Nanobody mutants against a Devosia rhodanese-like protein

Target, a rhodanese-like domain-containing protein from Devosia sp.: MTDLMLPLGEFVAHPDRYVLIDVRDESEFSEQHIAGAIHRPLSMLAAETLRIPDDKLPVAVCGKGGGRSAEAAARLRIAGLHGALWLERGTAGWYQARQGI

Starting nanobody: QVQLQESGGGLVQPGGSLRLSCAASGRTSPVYTMGWFRQAPGKGREFVASILWPVGATDYTDSVKGRFTISRDNAKNTMYLQMNNLKPEDTATYYCARARPNRYWTLVESYIHWGQGTQVTVSS

Modelled complex:
Amino acid sequence: MTDLMLPLGEFVAHPDRYVLIDVRDESEFSEQHIAGAIHRPLSMLAAETLRIPDDKLPVAVCGKGGGRSAEAAARLRIAGLHGALWLERGTAGWYQARQGI
Amino acid sequence: QVQLQESGGGLVQPGGSLRLSCAASGRTSPVYTMGWFRQAPGKGREFVASILWPVGATDYTDSVKGRFTISRDNAKNTMYLQMNNLKPEDTATYYCARARPNRYWTLVESYIHWGQGTQVTVSS
Repeated sequence: MTDLMLPLGEFVAHPDRYVLIDVRDESEFSEQHIAGAIHRPLSMLAAETLRIPDDKLPVAVCGKGGGRSAEAAARLRIAGLHGALWLERGTAGWYQARQGI
Repeated sequence: QVQLQESGGGLVQPGGSLRLSCAASGRTSPVYTMGWFRQAPGKGREFVASILWPVGATDYTDSVKGRFTISRDNAKNTMYLQMNNLKPEDTATYYCARARPNRYWTLVESYIHWGQGTQVTVSS
């Protein structure tokens, strides 16, 4: 299974389908994050500590997308969360999209 | 709950094409995995293809890559399997199935709703 990116537009339109997991450091998360995101720094990420409803998809989030979040999604898939994704353009992209409204 | 109905099977010559359909009805989740499996006589069910909705990510068993294409029509709540360049070894009963999106979708055990199957026979 290949790298799975969640398009930002899909998340913005249907946030209830997804559970965001912010994999950045504590200082990054504390400064600014998407409301409702679960905080799990990449170094402490473990799939068994996550409580993902059976009808939702886990979505890893970092600052600008790819990078840490793509790695996190891959680890979650290997650990049994086969639908794990990462968020296009990350936290920065989400805030930029909201400013365009 | 979810009910699945396959159609489109039949008898074709080697090299031919068929398009299987899987119509879903009943209560639906906005996120799910759909798959196609097949079972030849005397064998277990084999994974063929899957699609993760709504992202559209697909997966295929190696023996069908480049020949089969899974797709979905959201408006009709229907999944398709386009089978091209069919071979005698593709002869089987084809089943559509639905799993929760976080399951290991190449495994039969991950799928909780199944259709009754449609026969595909590839013969001279």

Residues are numbered sequentially along each chain, not by an antibody scheme. All structures and mutation effects here are inferred from computational predictions, and none is measured.

The starting binder meets the site with all three CDRs. In CDR1, P30 and V31 rest on target R17, and V31 also reaches target L57. In CDR2, L52, V55 and A57 lie against target L57, L85 and L4, respectively. In CDR3, R100 and R103 form salt bridges with target D54, P101 touches target L57, and N102 hydrogen-bonds to the backbone of target K56 while leaning on target L81. Binder Y104 and W105 both meet target H82, with W105 also touching target M1. This design is the first reference, and any mutant that improves on the reference replaces it.

Mutant 1. R103G leaves predicted affinity about the same. Removing this CDR3 side chain costs a salt bridge with target D54, and the glycine only grazes target H82. Meanwhile binder P101 settles against target D54, and binder N102 gains a backbone-to-backbone hydrogen bond with target H82. The salt bridge seems either dispensable or offset by these gains. The reference keeps R103.

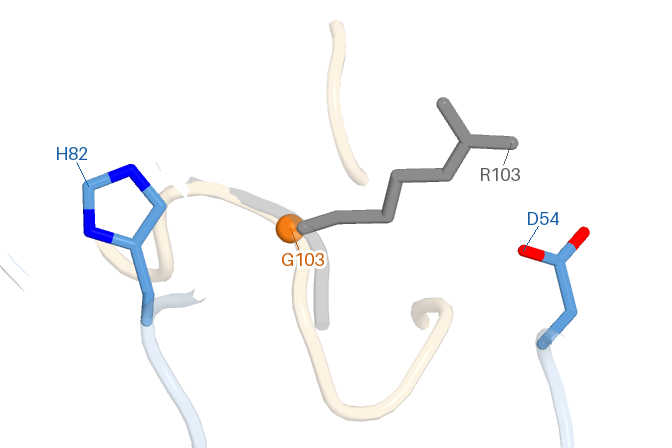
R103G beside target D54 and H82, with the old side chain in gray, the new one in orange and target residues in blue. Dashes in these pictures mark polar contacts in a single prediction; the text follows the consensus of the predictions, so the two can differ.

Mutant 2. With P54D, predicted affinity falls sharply. The CDR2 proline sits at the fringe of target E10, R17 and Y18, whereas the mutant cannot be placed reliably on the target. A carboxylate near target E10 may be repelled, though there is no dependable structure to confirm this. The mutation is dropped.

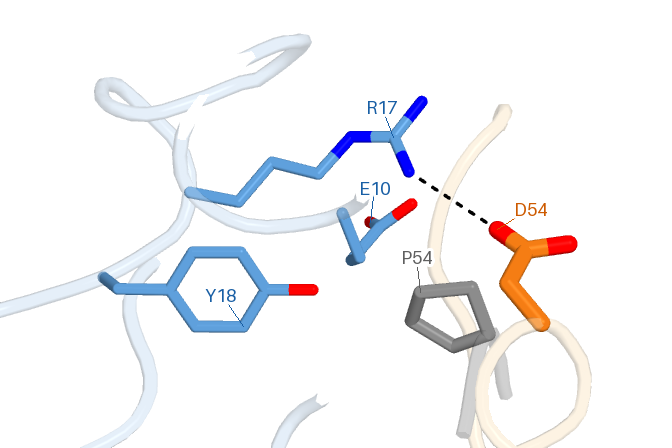
Binder P54D with target E10, R17 and Y18.

Mutant 3. N102K has a negative predicted effect. In the reference, this CDR3 asparagine bonds to the backbone of target K56 and lies against target L81. With lysine, the binding mode becomes uncertain. A short, neutral amide probably suits a close approach to the target's main chain better than a long, charged side chain does. N102 stays.

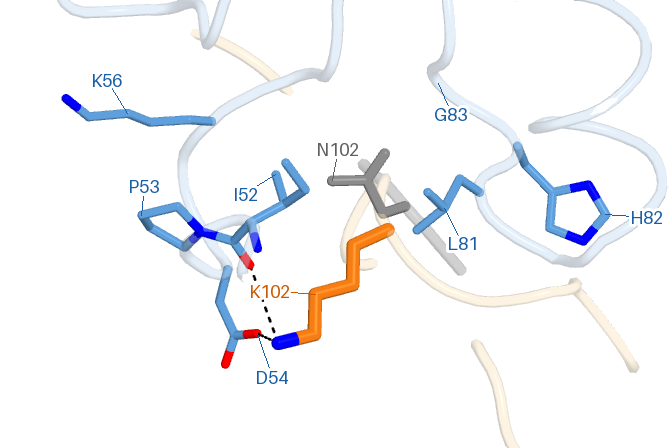
N102K among target I52, D54, K56, L81 and H82.

Mutant 4. For P54D+T58W+R100Y, predicted affinity is much lower. The mutations replace the CDR2 proline near target E10, a CDR2 threonine with no consistent target contact, and a CDR3 arginine paired with target D54. No trustworthy pose emerges. P54D alone already gives a large fall, so this rejected mutant says little about the two aromatic substitutions.

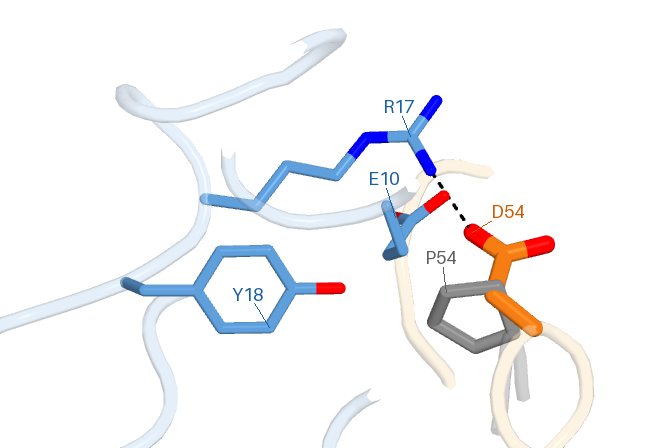
The P54D mutation of this mutant, near target E10, R17 and Y18.

Mutant 5. P54L+D59P+W105M lowers predicted affinity. Before mutation, binder W105 in CDR3 lies on target M1 and H82, while in CDR2 P54 makes only glancing contact and D59 has no stable partner. The mutant's placement is unreliable. Losing the broad indole surface could matter, as could a proline constraining the CDR2 backbone, but the three effects cannot be separated. None of the mutations is kept.

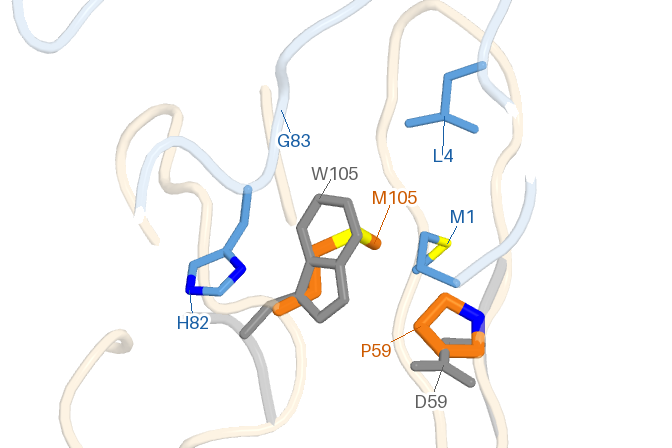
W105M and D59P, overlaid on the reference pose, with target M1, L4, H82 and G83.

Mutant 6. With P30G, predicted affinity rises. This CDR1 position gives up most of its own contact with target R17, but neighbouring V31 now also reaches target Y18 and K56. Binder N102 adds a main-chain hydrogen bond with the backbone of target H82. Glycine's flexibility may let the loop seat V31 more fully. This mutant becomes the reference.

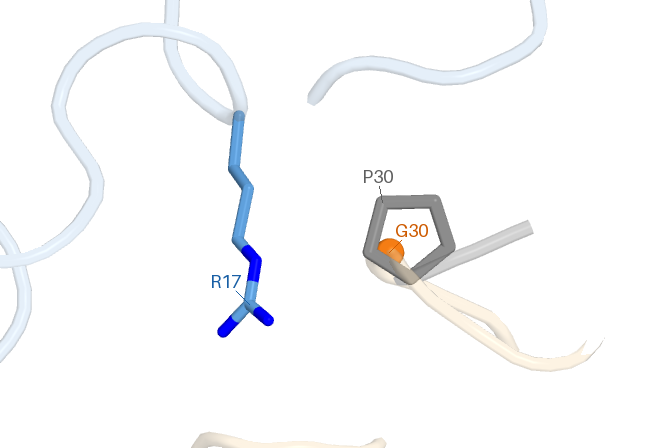
P30G next to target R17.

Mutant 7. Y104P has a positive predicted effect. In CDR3, the compact proline ring rests on target H82 just as the larger tyrosine does, and no contact is gained or lost elsewhere. The contacts therefore do not explain the gain. The reference now carries P30G+Y104P.

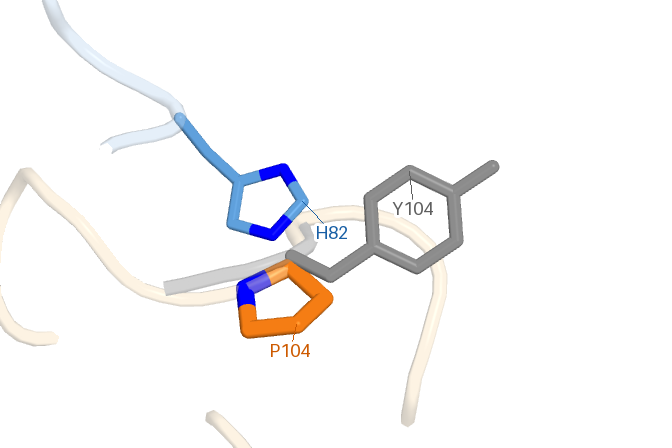
Y104P next to target H82.

Mutant 8. For P54F, predicted affinity is lower. The phenyl ring presses against target R17, which the CDR2 proline only brushes. Binder V31 gains a backbone-to-backbone hydrogen bond with target D55 but loses its contact with target Y18. The bulky ring may be nudging CDR1 out of a better position. The reference is unchanged.

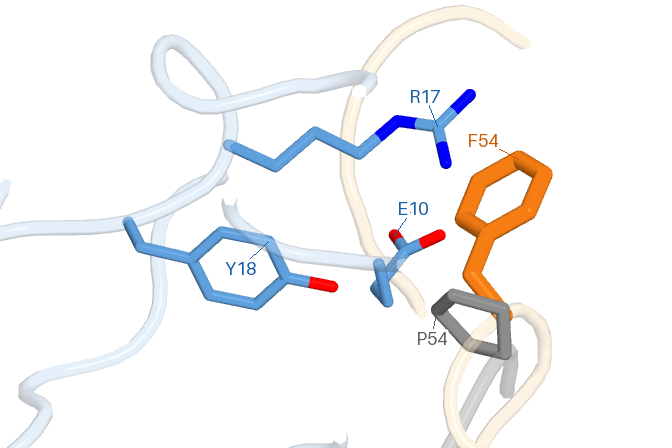
P54F with target E10, R17 and Y18.

Mutant 9. G30P+P54V+A57S gives higher predicted affinity. The restored CDR1 proline again lies on target R17. In CDR2, V54 makes firm contact with target E10, while S57 gives up the alanine's contact with target L4 and just skims target D3. Binder P101 takes over from R100 in packing against target D54, and binder V31 and L52 loosen from target K56 and L57, respectively. A small, uncharged valine plausibly fits beside target E10 better than aspartate or phenylalanine, but no single mutation can be credited. All three enter the reference.

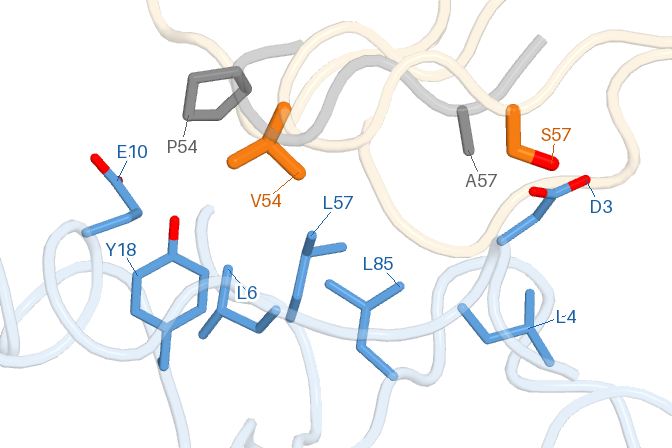
P54V and A57S with target residues including D3, L4, E10 and Y18.

Mutant 10. With V31G+R103S+P104N, predicted affinity falls steeply. In CDR1, V31 spans target R17, Y18 and L57, and glycine retains only a trace of the L57 contact. In CDR3, position 103, by now only grazing target H82, and position 104 keep their contacts. Binder N102, however, loses target L81 and its hydrogen bonds to target H82 and G83, bonding instead to the backbone of target P53. New contacts from binder P101 to target L57 and from W105 to target G83 do not appear to compensate. Both the missing valine and the shifted N102 are plausible causes. The mutant is discarded.

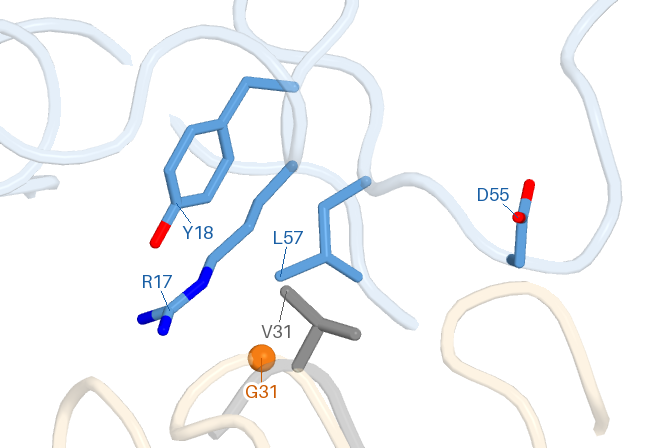
V31G with target R17, Y18, D55 and L57.

Mutant 11. The predicted effect of R100E+P101L+N102T is strongly negative. In the reference CDR3, R100 lightly touches target D54 and P101 lies on target D54 and D55. N102 nestles against target P58 and L81 and hydrogen-bonds to the backbone of target K56, H82 and G83. The mutant has no well-defined pose. Glutamate may be repelled by the two target aspartates, and threonine may be too short to replace the amide, but neither idea is tested alone. The reference stands.

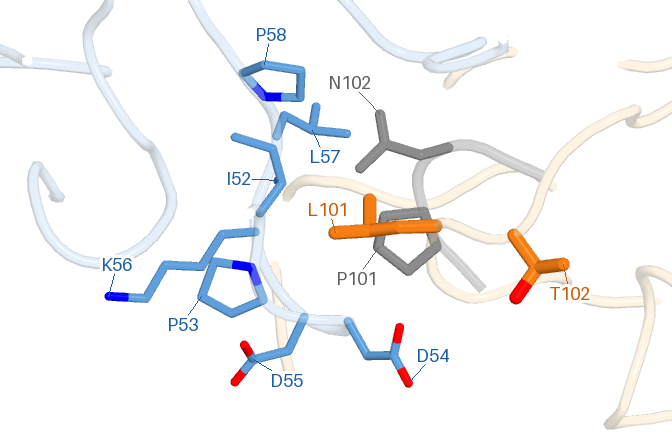
N102T and P101L, overlaid on the reference pose, with the target stretch from I52 to P58.

Mutant 12. For V31A+Y32I+V55P, predicted affinity is far lower. In CDR1, alanine keeps target L57 but loses R17 and Y18, and position 32 has no lasting target contact before or after. In CDR2, proline preserves the valine's contact with target L85. Binder S57 gains a hydrogen bond to the backbone of target D3, while P101 leaves target D54 and N102 loses its bond to target H82. Trimming V31 again accompanies a large fall, which suggests, without proving, that its bulk matters. Nothing is carried forward.

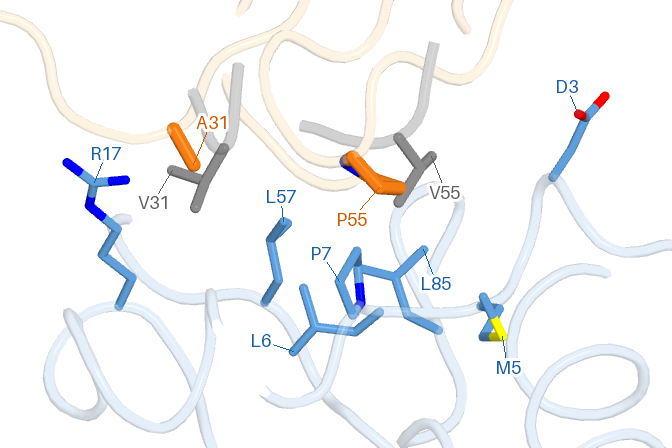
V55P and V31A with target residues including D3, R17, L57 and L85.

Mutant 13. Y32R+R103P+P104R makes predicted affinity fall a long way. CDR1 position 32 still has no steady partner. In CDR3, P103 skims target G80, L81 and H82, and R104 lies on target L81 in place of H82. Binder N102 loses L81 along with its bonds to target K56 and H82, although binder L52 gains target L57 and G83. Moving the proline and adding a long arginine probably reshapes the loop at the expense of N102. The reference is retained.

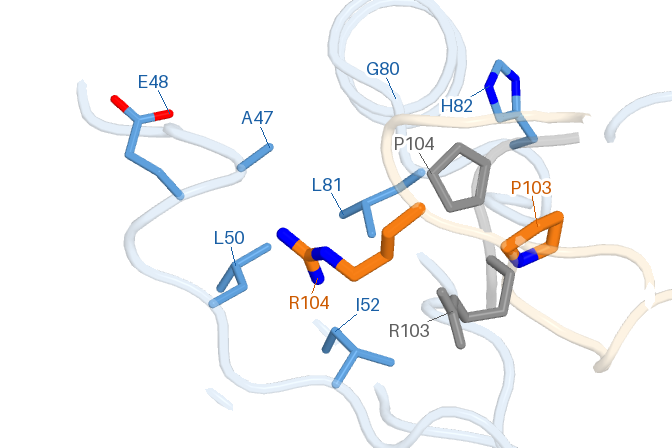
P104R and R103P, with the reference binder overlaid on the mutant's pose, near target I52, G80, L81 and H82.

Mutant 14. P30H has a negative predicted effect. The CDR1 proline sits against target R17, whereas histidine makes only faint contact with target E10 and R17. Glycine also gives up the R17 packing yet is favorable in mutant 6, so that loss alone is an unlikely explanation. Histidine brings none of glycine's gains elsewhere, perhaps because it is larger and allows less backbone freedom. P30 stays.

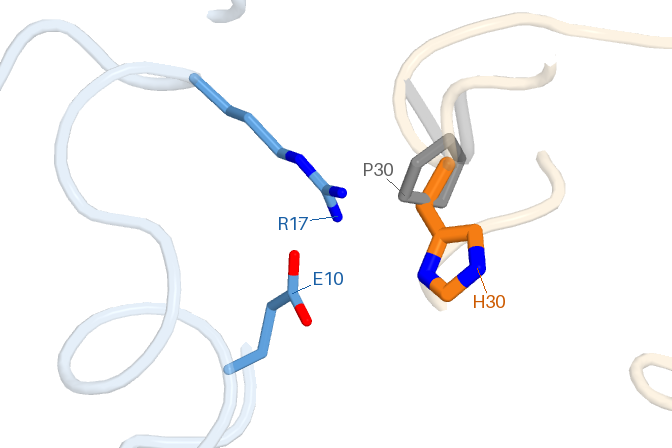
P30H with target E10 and R17.

Mutant 15. With L52W+R103I+P104Q, predicted affinity is much lower. In CDR2, tryptophan turns the leucine's marginal contacts into solid ones with target G83 and L85, and also reaches target L4. CDR3 positions 103 and 104 meet target H82 as before. Binder P101 gains target L57, but N102 loses its backbone bond to H82. The added hydrophobic contact may come at the cost of CDR3 alignment, though the responsible mutation is unclear. The set is dropped.

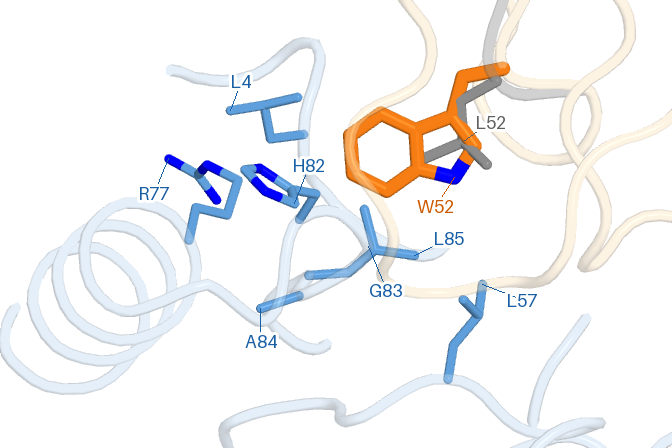
L52W among target L4, L57, R77, G83 and L85.

Mutant 16. P30L+V31L+N102L has a large negative predicted effect. In CDR1, L30 hardly reaches target R17, and L31 holds target R17 and L57 but not Y18. In CDR3, L102 fits against target I52, P58 and L81 but makes none of the asparagine's hydrogen bonds. Binder P101 also comes away from target D54 and D55, while L52 gains target G83. Hydrophobic packing seems a poor substitute for the amide's bonds, although the CDR1 mutations may share the blame. The reference is kept.

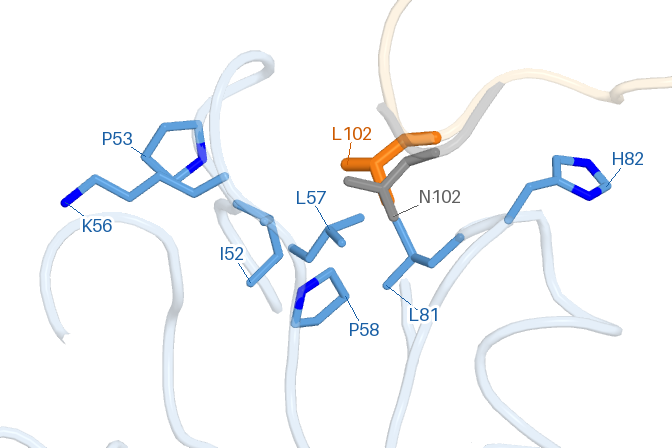
N102L among target I52, K56, P58, L81 and H82.

Mutant 17. P104H leaves predicted affinity essentially level. Histidine rests on target H82 as proline does. This CDR3 position evidently does not require proline's rigidity, so the earlier gain may owe more to removing tyrosine. The reference keeps P104.

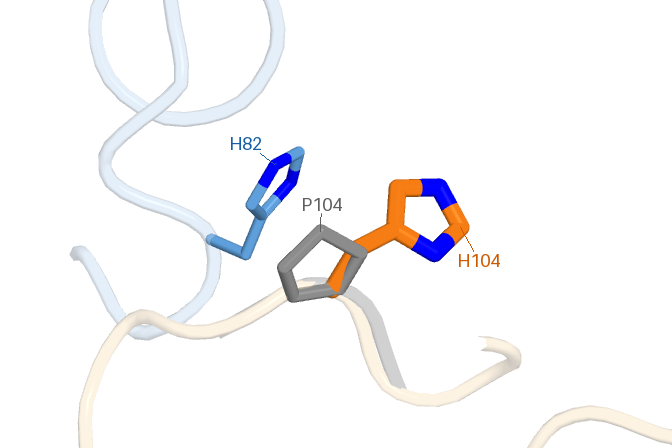
P104H next to target H82.

Mutant 18. The predicted effect of S57W is neutral. The CDR2 serine only brushes target D3, while tryptophan both lies against it and hydrogen-bonds to it. Contacts so close to the target's N-terminus may be too peripheral to add much. The mutation is not adopted.

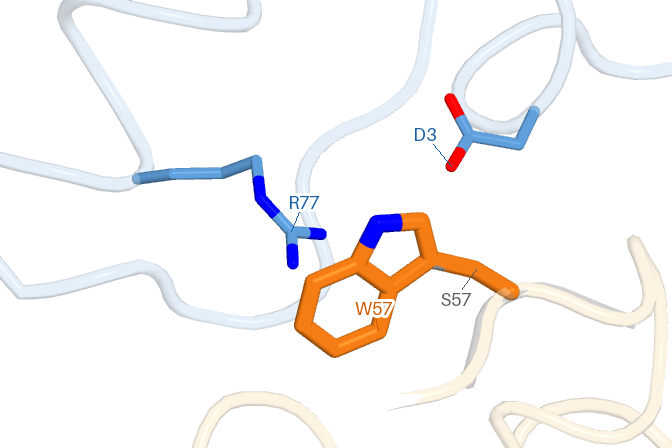
S57W with target D3 and R77.

The best design is mutant 9, whose predicted affinity is much higher than that of the starting nanobody and whose interface is modelled with confidence. With position 30 back to proline, it differs from the start by P54V+A57S+Y104P.

Final nanobody: QVQLQESGGGLVQPGGSLRLSCAASGRTSPVYTMGWFRQAPGKGREFVASILWVVGSTDYTDSVKGRFTISRDNAKNTMYLQMNNLKPEDTATYYCARARPNRPWTLVESYIHWGQGTQVTVSS

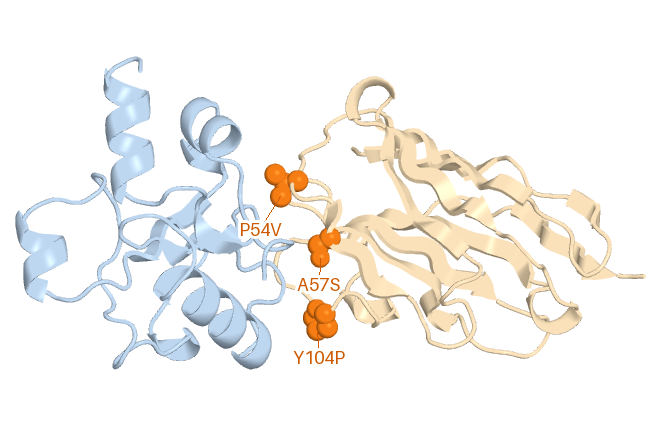
The whole final complex, with the target in pale blue, the binder in pale orange and the side chains that differ from the start as orange spheres.

Against this target, the predictions favor a CDR3 that hydrogen-bonds to the target's main chain. Binder N102 appears central, bonding to the backbone of target K56, H82 and G83 while lying against P58 and L81. Lysine there is unfavorable on its own, and threonine and leucine both occur in much poorer combinations. Around it, binder P101 covers target D54 and D55, and W105 and position 104 meet target H82, with proline or histidine preferred at 104. The starting salt bridge from binder R103 appears optional.

In CDR1 and CDR2, the predictions favor compact, uncharged side chains: valine at binder 31 across target R17, Y18 and L57, glycine or proline at 30, valine at 54 beside target E10, and valine at 55 on target L85. The support for these valines comes from contacts and combined mutations only. Binder position 57 accepts either serine or tryptophan. The predictions argue against aspartate or phenylalanine at binder 54, histidine at 30, and combinations that shrink V31 or pull N102 off the target's backbone, even when they add contacts elsewhere.